# Mutational analysis of an antibody Fv designed against YycN

The target is YycN, a putative N-acetyltransferase from Streptomyces, and the binder is an antibody Fv with a heavy (VH) and a light (VL) variable domain. All structures and binding effects here are computed, and none is measured experimentally. Residues are numbered sequentially along each chain, without an antibody numbering scheme.

Target sequence: MMLSMKEAMRQELVRLRLMTEAEYAEYEPYVIADYAQRNVAAGTFTQGEAMERARTDFAKLLPQGASTADNYLHAVEDPSGERVGNLWYAIRRSAGNTTAFILNMEIFAEHQGRGFGRGLLHACAQDAAGHGARAVEIQILGSEDEKRSLFRSVGMLEKRIVMTWNLKDSGEVEGER

Starting design: VH: EVKLVESEGGLVQPGSSMKFSCTASGFSIIHYIMAWVRQVPGKGLEWVANIAAFVDRTDYLDSLKSRFIISRDNAKNILYLQMSSLKSEDTATYYCARVRSDGLMAYWGQGTTLTVSS VL: DIVMTQSQKFMSTSVGDRVSVTCKASQNVGNNVAWYQQKPGQSPKALIYSASTRVSGVPDRFTGSGSGTDFTLTINNVQSEDLAYFCQQYVNRKATFGGGTKLEIK

Folding the sequences together gives this model.
């Protein structure tokens, strides 16, 4: 099966390069802070606890840092070698299924709107297939609704949706019929 | 469009201090290694300092690290070079540059000239 | 520190010639060498990285070669401007430039 011209061009838009140890040392505090702030914005962390919870979560996810087994941390580069983003995914194996779970993906704001996000997803899928993955999954926060159209555009399907009904202090629910 | 614009240069006396700024547009400086490089008349290019992507780790030419401080303001997208105890050998054109992880300095400012003279 | 030596500071040449600019590192730098062009009164412009890879948009008359300690920038079809060329190494997060080679065009 031959790739379409559009698919081939998207796969050529970005290159994945594993982070060096020096790059990981700079990435780690950055991605922890980003994760903390994204969860504050989504209401899953309070501002006061956000960094402590984020550090605790990352210590569990990457106990050996960039060398942690089944975790692949990449600098995302354009064809000229310029860094345009980051990708971290983990291979998870369960009940005969192998999935690549994206823990962090980012196209820097100044590079958005140029197809790099779609290119990154295709590059991730190809890279993860080389590790035996049959699916690529990501969990997005409710506050990140703009990302859903990107994921749908490459054929990803929603698997689980969590809905929250915030109740008022008195227990009354507004607009209930 | 990536652009780097250094602040105005100057003529100062030995022992003085001076601070250059470099205003970046077309990208966010937090995402990239940033550098200062100077060109001393007759000696070519000399790397001065780097500041890392994402964090404020700095590296300096050993002979300058007691007198020069690289820093940045990510919110304003400005890179700085604070220079103190200036000497006549610090006379040079100073460039800011964006640096790739492999060391390539793909983007340079137009340069700004410091003259240290009595 | 790693010293980058460009032994020829000046080279006389003519429009259309082929010229080789050399650079020697004081210790093995692998292929971690870049080349820059500088016109009078202008900032440097990146030409080559990883010893032999052209920066996007750089004409193919510029060719880089070498590894380890000995590196060469070959310029085919020399143009009619006085230009300076610098090599650069980058290991351990510190850069060192060669002293530069200026072409004098007759």
């Amino acid at each position: 099966m031959m790739l379409s011209m559009k698919e081939a061009m998207r796969q050529e838009l970005v290159r994945l390069r594993l982070m060096t140890e020096a790059e990981y040392a700079e990435y780690e505090p950055y991605v922890i802070a980003d994760y903390a702030q994204r969860n504050v914005a989504a209401g899953t962390f309070t501002q006061g606890e956000a960094m402590e919870r984020a550090r605790t979560d990352f210590a569990k996810l990457l106990p050996q840092g960039a060398s942690t087994a089944d975790n692949y941390l990449h600098a995302v580069e354009d064809p000229s070698g310029e860094r345009v983003g980051n990708l971290w995914y983990a291979i998870r194996r369960s009940a005969g299924n192998t999935t690549a779970f994206i823990l962090n993906m980012e196209i820097f704001a100044e590079h958005q709107g140029r197809g790099f996000g779609r290119g990154l997803l295709h590059a991730c899928a190809q890279d993860a297939a080389g590790h035996g993955a049959r699916a690529v999954e990501i969990q997005i926060l409710g506050s990140e609704d703009e990302k859903r159209s990107l994921f749908r555009s490459v054929g990803m399907l929603e698997k689980r949706i969590v809905m929250t009904w915030n109740l008022k202090d008195s227990g009354e629910v507004e607009g209930e019929r | 469009e990536v652009k780097l614009v250094e602040s105005e240069g100057g003529l100062v006396q030995p022992g003085s201090s001076m601070k250059f700024s470099c205003t970046a547009s077309g990208f966010s400086i937090i995402h990239y290694i940033m550098a200062w490089v100077r060109q001393v008349p007759g000696k070519g290019l000399e790397w001065v300092a780097n500041i890392a992507a994402f964090v404020d780790r700095t590296d300096y030419l050993d002979s300058l690290k007691s007198r020069f401080i690289i820093s940045r303001d990510n919110a304003k997208n400005i890179l700085y070079l604070q220079m103190s105890s200036l000497k006549s050998e610090d006379t040079a054109t100073y460039y800011c540059a964006r640096v790739r992880s492999d060391g390539l300095m793909a983007y340079w400012g137009q340069g700004t000239t410091l003259t240290v003279s009595s | 520190d790693i010293v980058m030596t460009q032994s020829q500071k000046f080279m006389s040449t003519s429009v259309g010639d082929r010229v080789s600019v050399t650079c020697k590192a004081s210790q093995n730098v692998g292929n971690n060498v870049a080349w820059y062009q500088q016109k009078p009164g202008q900032s440097p412009k990146a030409l080559i990285y990883s010893a032999s890879t052209r920066v996007s948009g750089v004409p193919d008359r510029f060719t880089g070669s070498g590894s380890g300690t000995d590196f060469t920038l070959t310029i085919n079809n020399v143009q009619s401007e006085d230009l300076a060329y610098f090599c650069q190494q980058y290991v351990n997060r510190k850069a060192t430039f060669g002293g530069g080679t200026k072409l004098e065009i007759k």

The site on the target combines a helical stretch (including E23, E26, P29 and Y30), strand residues (including R17 and F108) and loops spanning S80 to R83 and A109 to H111. It is rich in glutamates but also offers aromatic surface. In the starting model, CDR-H1 of the binder lies against target R83, F108, E110 and H111, CDR-H2 covers the helix, and CDR-H3 reaches target R17, E23 and S80 to E82. Each step mutates the best design so far, called the parent, and is judged against it.

## Step 1: VH F54S + VH R98F

Modeling suggests that, with VH F54S + VH R98F, the binder loses much of its affinity. In the parent, VH F54 nestles among target E26, Y30, R83 and F108, while VH R98 forms a salt bridge with target E82. Serine cannot fill the space of a ring, and phenylalanine cannot pair with a carboxylate. Either loss could be responsible, but the mutations come together and the variant cannot be placed reliably on the target. The parent is kept.

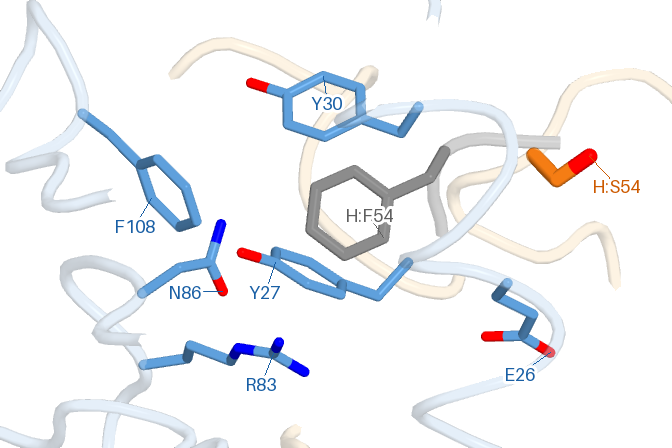
VH F54S is laid onto the parent's pose near target E26, Y30, R83 and F108, with the old side chain gray, the new one orange and target residues blue. The close-ups each come from a single predicted structure, whose polar contacts are dashed; some don't hold up in repeat predictions, and the text doesn't count them.

## Step 2: VH G26I + VH R100D

The VH G26I + VH R100D variant is predicted to be a far worse binder than the parent. VH G26 only grazes target E110, whereas VH R100 hydrogen-bonds to the backbone of target S80 and lies along G81 and E82. The variant has no dependable bound model. A short, negative aspartate beside target E82 is a plausible cause, although the isoleucine may contribute. Neither mutation is retained.

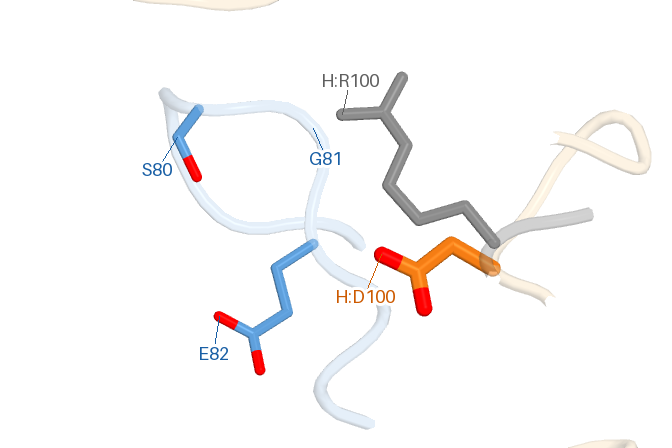
VH R100D is shown with target S80, G81 and E82.

## Step 3: VH S101K

On this prediction, VH S101K would make binding much weaker. The serine hydrogen-bonds to target R17 and E23, and a small hydroxyl suits such a spot because it can both accept and donate. Lysine probably crowds it and brings positive charge close to target R17, though the variant's placement is too uncertain to confirm this. An acidic site evidently need not welcome a basic residue everywhere, and the serine stays.

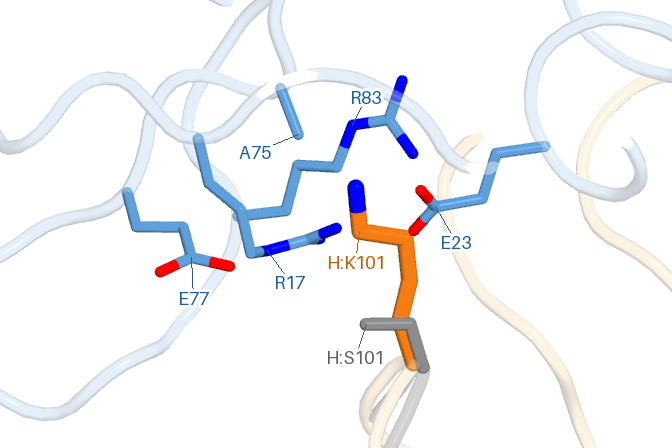
VH S101K is laid onto the parent's pose near target R17, E23, E77 and R83.

## Step 4: VH H31G + VL S56T

Were the binder to take on VH H31G + VL S56T, the expected result would be a large loss of binding. VH H31 rests against target F108 and hydrogen-bonds to E110, while VL S56 merely brushes target S80. No convincing complex emerges for the variant. Removal of the histidine ring seems the likelier cause, but the pair does not isolate it. Both mutations are discarded.

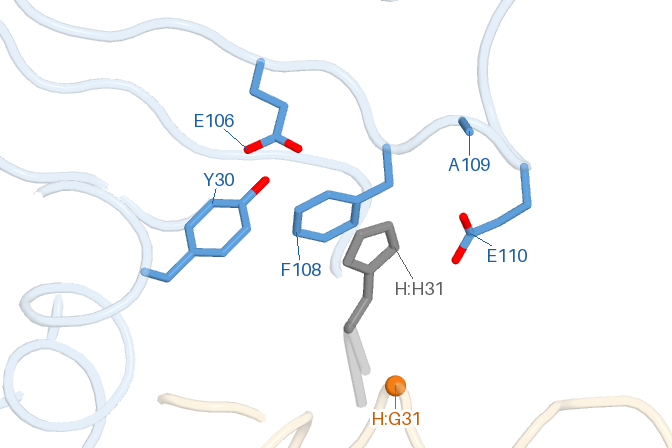
VH H31G is shown with target Y30, F108 and E110.

## Step 5: VH F54W

Modeling suggests that VH F54W sharply lowers affinity. The position stays aromatic, yet the Fv no longer settles into a well-defined orientation. The space bounded by target E26, Y30, R83 and F108 may fit a phenyl ring closely, leaving no room for an indole. That reading also agrees with step 1, where serine would underfill it. Phenylalanine is retained.

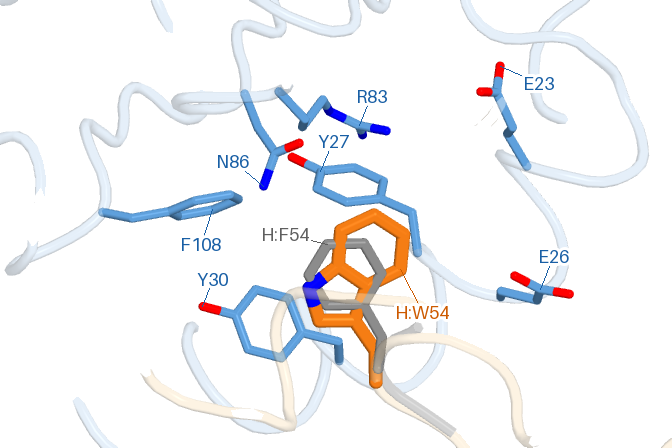
VH F54W is shown among target E26, Y27, Y30, R83 and F108.

## Step 6: VH Y107R

The VH Y107R variant is computed to be a far poorer binder than the parent. The tyrosine makes only glancing contact with target E82. Arginine could in principle pair with that glutamate, but no reliable complex is obtained. So slight a contact does not explain so large a loss, and the parent stands.

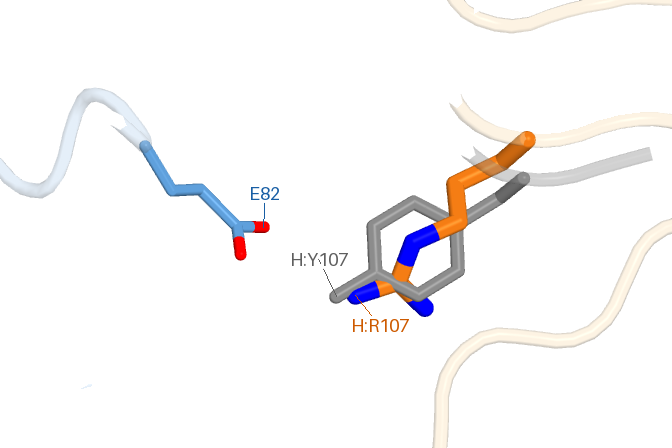
VH Y107R is shown with target E82.

## Step 7: VH G26N + VL N32T

On this prediction, VH G26N + VL N32T would make binding stronger. VH position 26 skims target E110 as either glycine or asparagine, and VL position 32 has no persistent target contact before or after. The contacts therefore do not explain the gain. An indirect effect on loop shape is possible, and neither mutation can be credited alone. Both pass into the new parent.

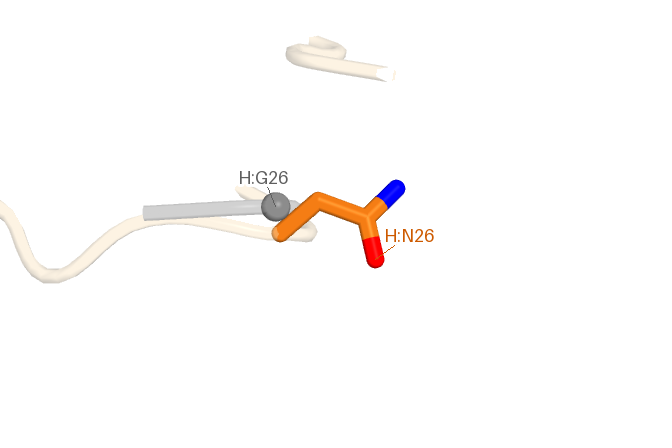
VH G26N is shown with no target residue close enough to be drawn.

## Step 8: VH I30V

Were the binder to take on VH I30V, the predicted result would be a loss of binding. In the current parent, VH I30 leans against target Y30, whereas valine makes no lasting contact with the target. Valine is similarly branched and hydrophobic but one carbon smaller, so the extra reach of isoleucine appears necessary to meet the ring. Isoleucine stays.

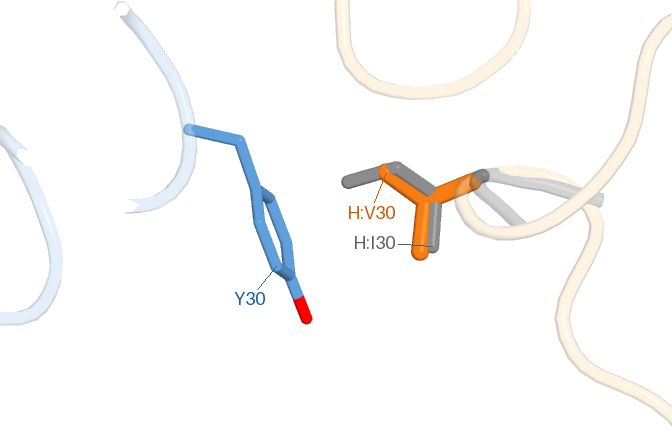
VH I30V is shown with target Y30.

## Step 9: VH A52N

Modeling suggests that VH A52N costs the binder much of its affinity. The alanine sits against target E26, and with asparagine the bound arrangement becomes uncertain. One possibility is that the polar amide gives up its surrounding water without finding suitable hydrogen-bond partners. The mutation is dropped.

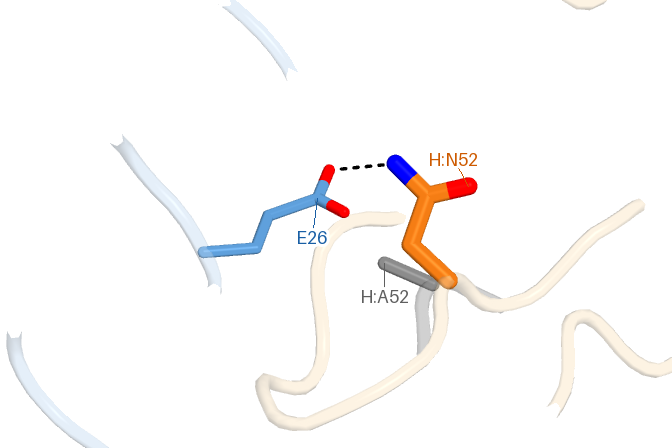
VH A52N is shown with target E26.

## Step 10: VL V91Q

The VL V91Q variant is predicted to be about as good a binder as the parent. Neither valine nor glutamine at this CDR-L3 position engages the target consistently, which probably explains why the change in polarity matters little. The parent keeps its valine.

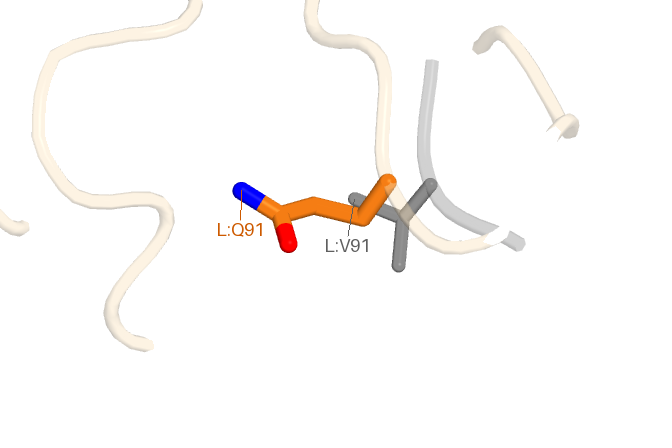
VL V91Q is shown with no target residue near enough to appear.

## Step 11: VH Y107Q

On this prediction, VH Y107Q would make binding far weaker. As with arginine in step 6, the variant has no trustworthy placement, and the marginal contact with target E82 offers little explanation. Since charged and neutral replacements both fare badly, the tyrosine ring may support CDR-H3 from within the Fv. It is again retained.

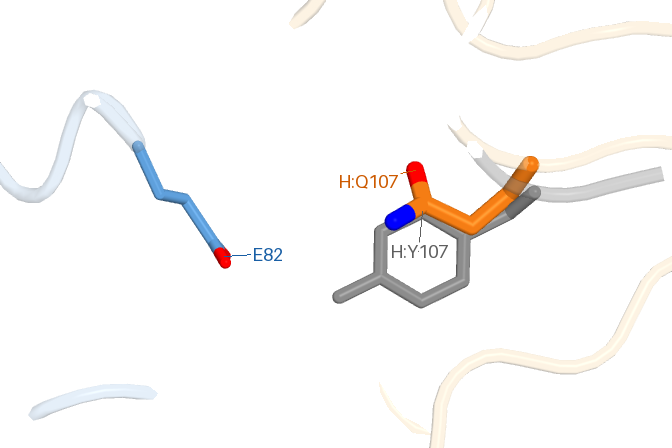
VH Y107Q is shown with target E82.

## Step 12: VH S28Y

Were the binder to take on VH S28Y, the computed result would be a large improvement in binding. With serine, this position makes a backbone hydrogen bond to target E110. Tyrosine preserves that bond and also lies against target A109 and E110. The gain plausibly comes from covering more of this loop with a broad ring at no cost to the existing polar contact. VH S28Y is carried forward.

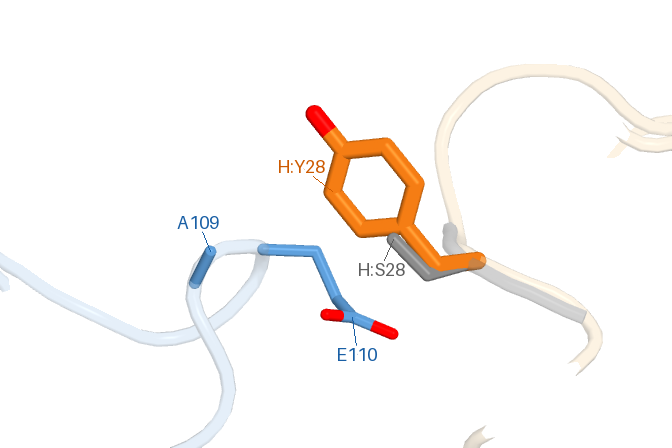
VH S28Y is shown with target A109 and E110.

## Step 13: VH A52F

Modeling suggests that, with VH A52F, the binder gains affinity. Phenylalanine contacts target E26 as alanine does, and elsewhere VH Y32 recovers the packing against target R83 seen in the starting design. Set beside step 9, this suggests that position 52 has room for bulk but prefers a nonpolar side chain, perhaps to cover the aliphatic part of the glutamate. This variant becomes the parent.

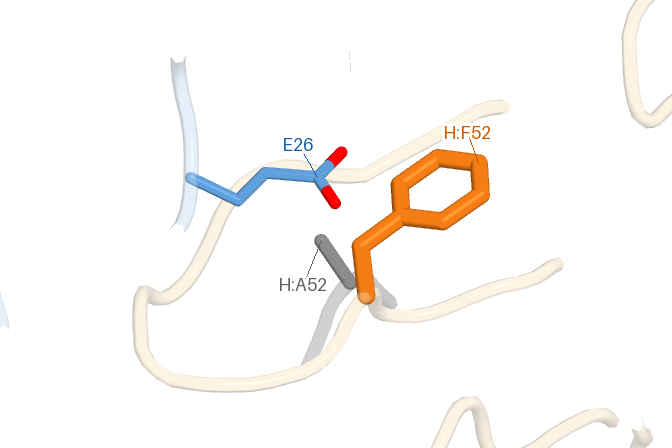
VH A52F is shown with target E26.

## Step 14: VH Y32P

The VH Y32P variant is predicted to be a much worse binder than the parent. VH Y32 bridges the target's loops, lying against R83 and hydrogen-bonding both to its backbone and to H111. Proline lacks the aromatic ring and hydroxyl and may also distort CDR-H1, although the variant's model is too uncertain to separate these effects. The parent is kept.

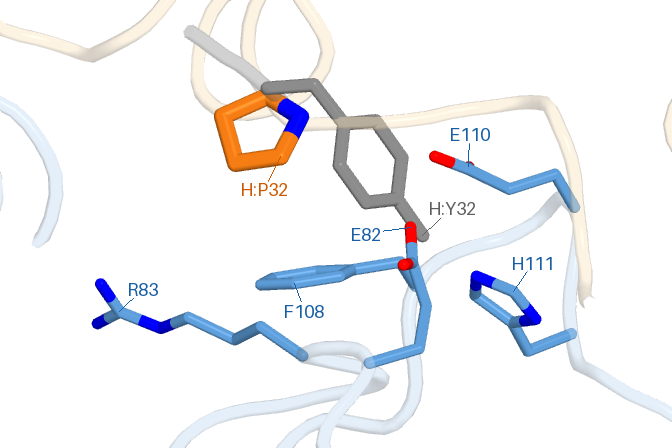
VH Y32P is shown with target E82, R83, F108, E110 and H111.

## The final design: VH G26N + VH S28Y + VH A52F + VL N32T

The best design is the product of step 13, and it is predicted to bind far better than the starting Fv.

Final design: VH: EVKLVESEGGLVQPGSSMKFSCTASNFYIIHYIMAWVRQVPGKGLEWVANIFAFVDRTDYLDSLKSRFIISRDNAKNILYLQMSSLKSEDTATYYCARVRSDGLMAYWGQGTTLTVSS VL: DIVMTQSQKFMSTSVGDRVSVTCKASQNVGNTVAWYQQKPGQSPKALIYSASTRVSGVPDRFTGSGSGTDFTLTINNVQSEDLAYFCQQYVNRKATFGGGTKLEIK

Its interface is modelled with confidence and remains dominated by VH, although VL R93 now joins VH R57 in salt-bridging target E26. In this model, VH Y28 packs against target E110 without the A109 contact of step 12, and VH S101 keeps its hydrogen bond to target R17 but not to E23.

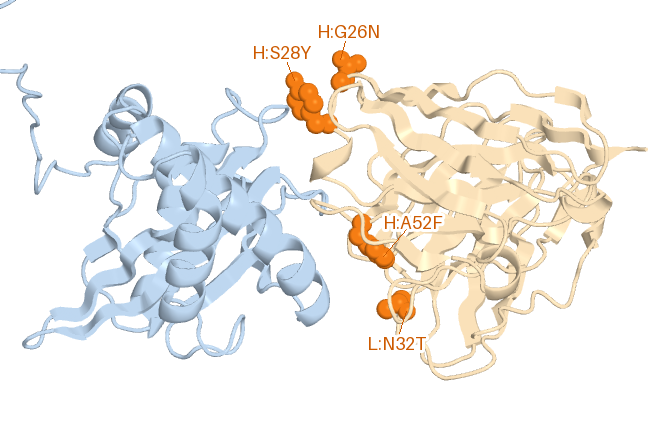
The final complex is shown with the target pale blue, the binder pale orange and the side chains that differ from the start as orange spheres.

## What the predictions favor against YycN

Along the target helix, the predictions favor nonpolar side chains of suitable size: isoleucine at VH 30 against target Y30, phenylalanine at VH 52 against target E26, and phenylalanine at VH 54 between the helix and target R83 and F108. In CDR-H1 they favor rings, with VH Y28 and H31 around target E110 and VH Y32 linking target R83 to H111. VH F27 and V55 add packing but are not varied.

The best model meets the acidic residues with arginines, placing VH R57 and VL R93 at target E26 and VH R98 and R100 at target E82, though no step isolates their contributions. The predictions also favor a small serine at VH 101 and, for reasons the contacts leave open, tyrosine at VH 107 and the pair VH N26 and VL T32.

The changes to avoid, on these predictions, are shortening VH 30, placing a polar amide at VH 52, enlarging VH 54, putting lysine near target R17 and removing the aromatic side chain of VH Y32, VH Y107 or, probably, VH H31. The clearest predicted gains come from replacing small residues already in contact with aromatic ones while leaving the surrounding polar network largely intact.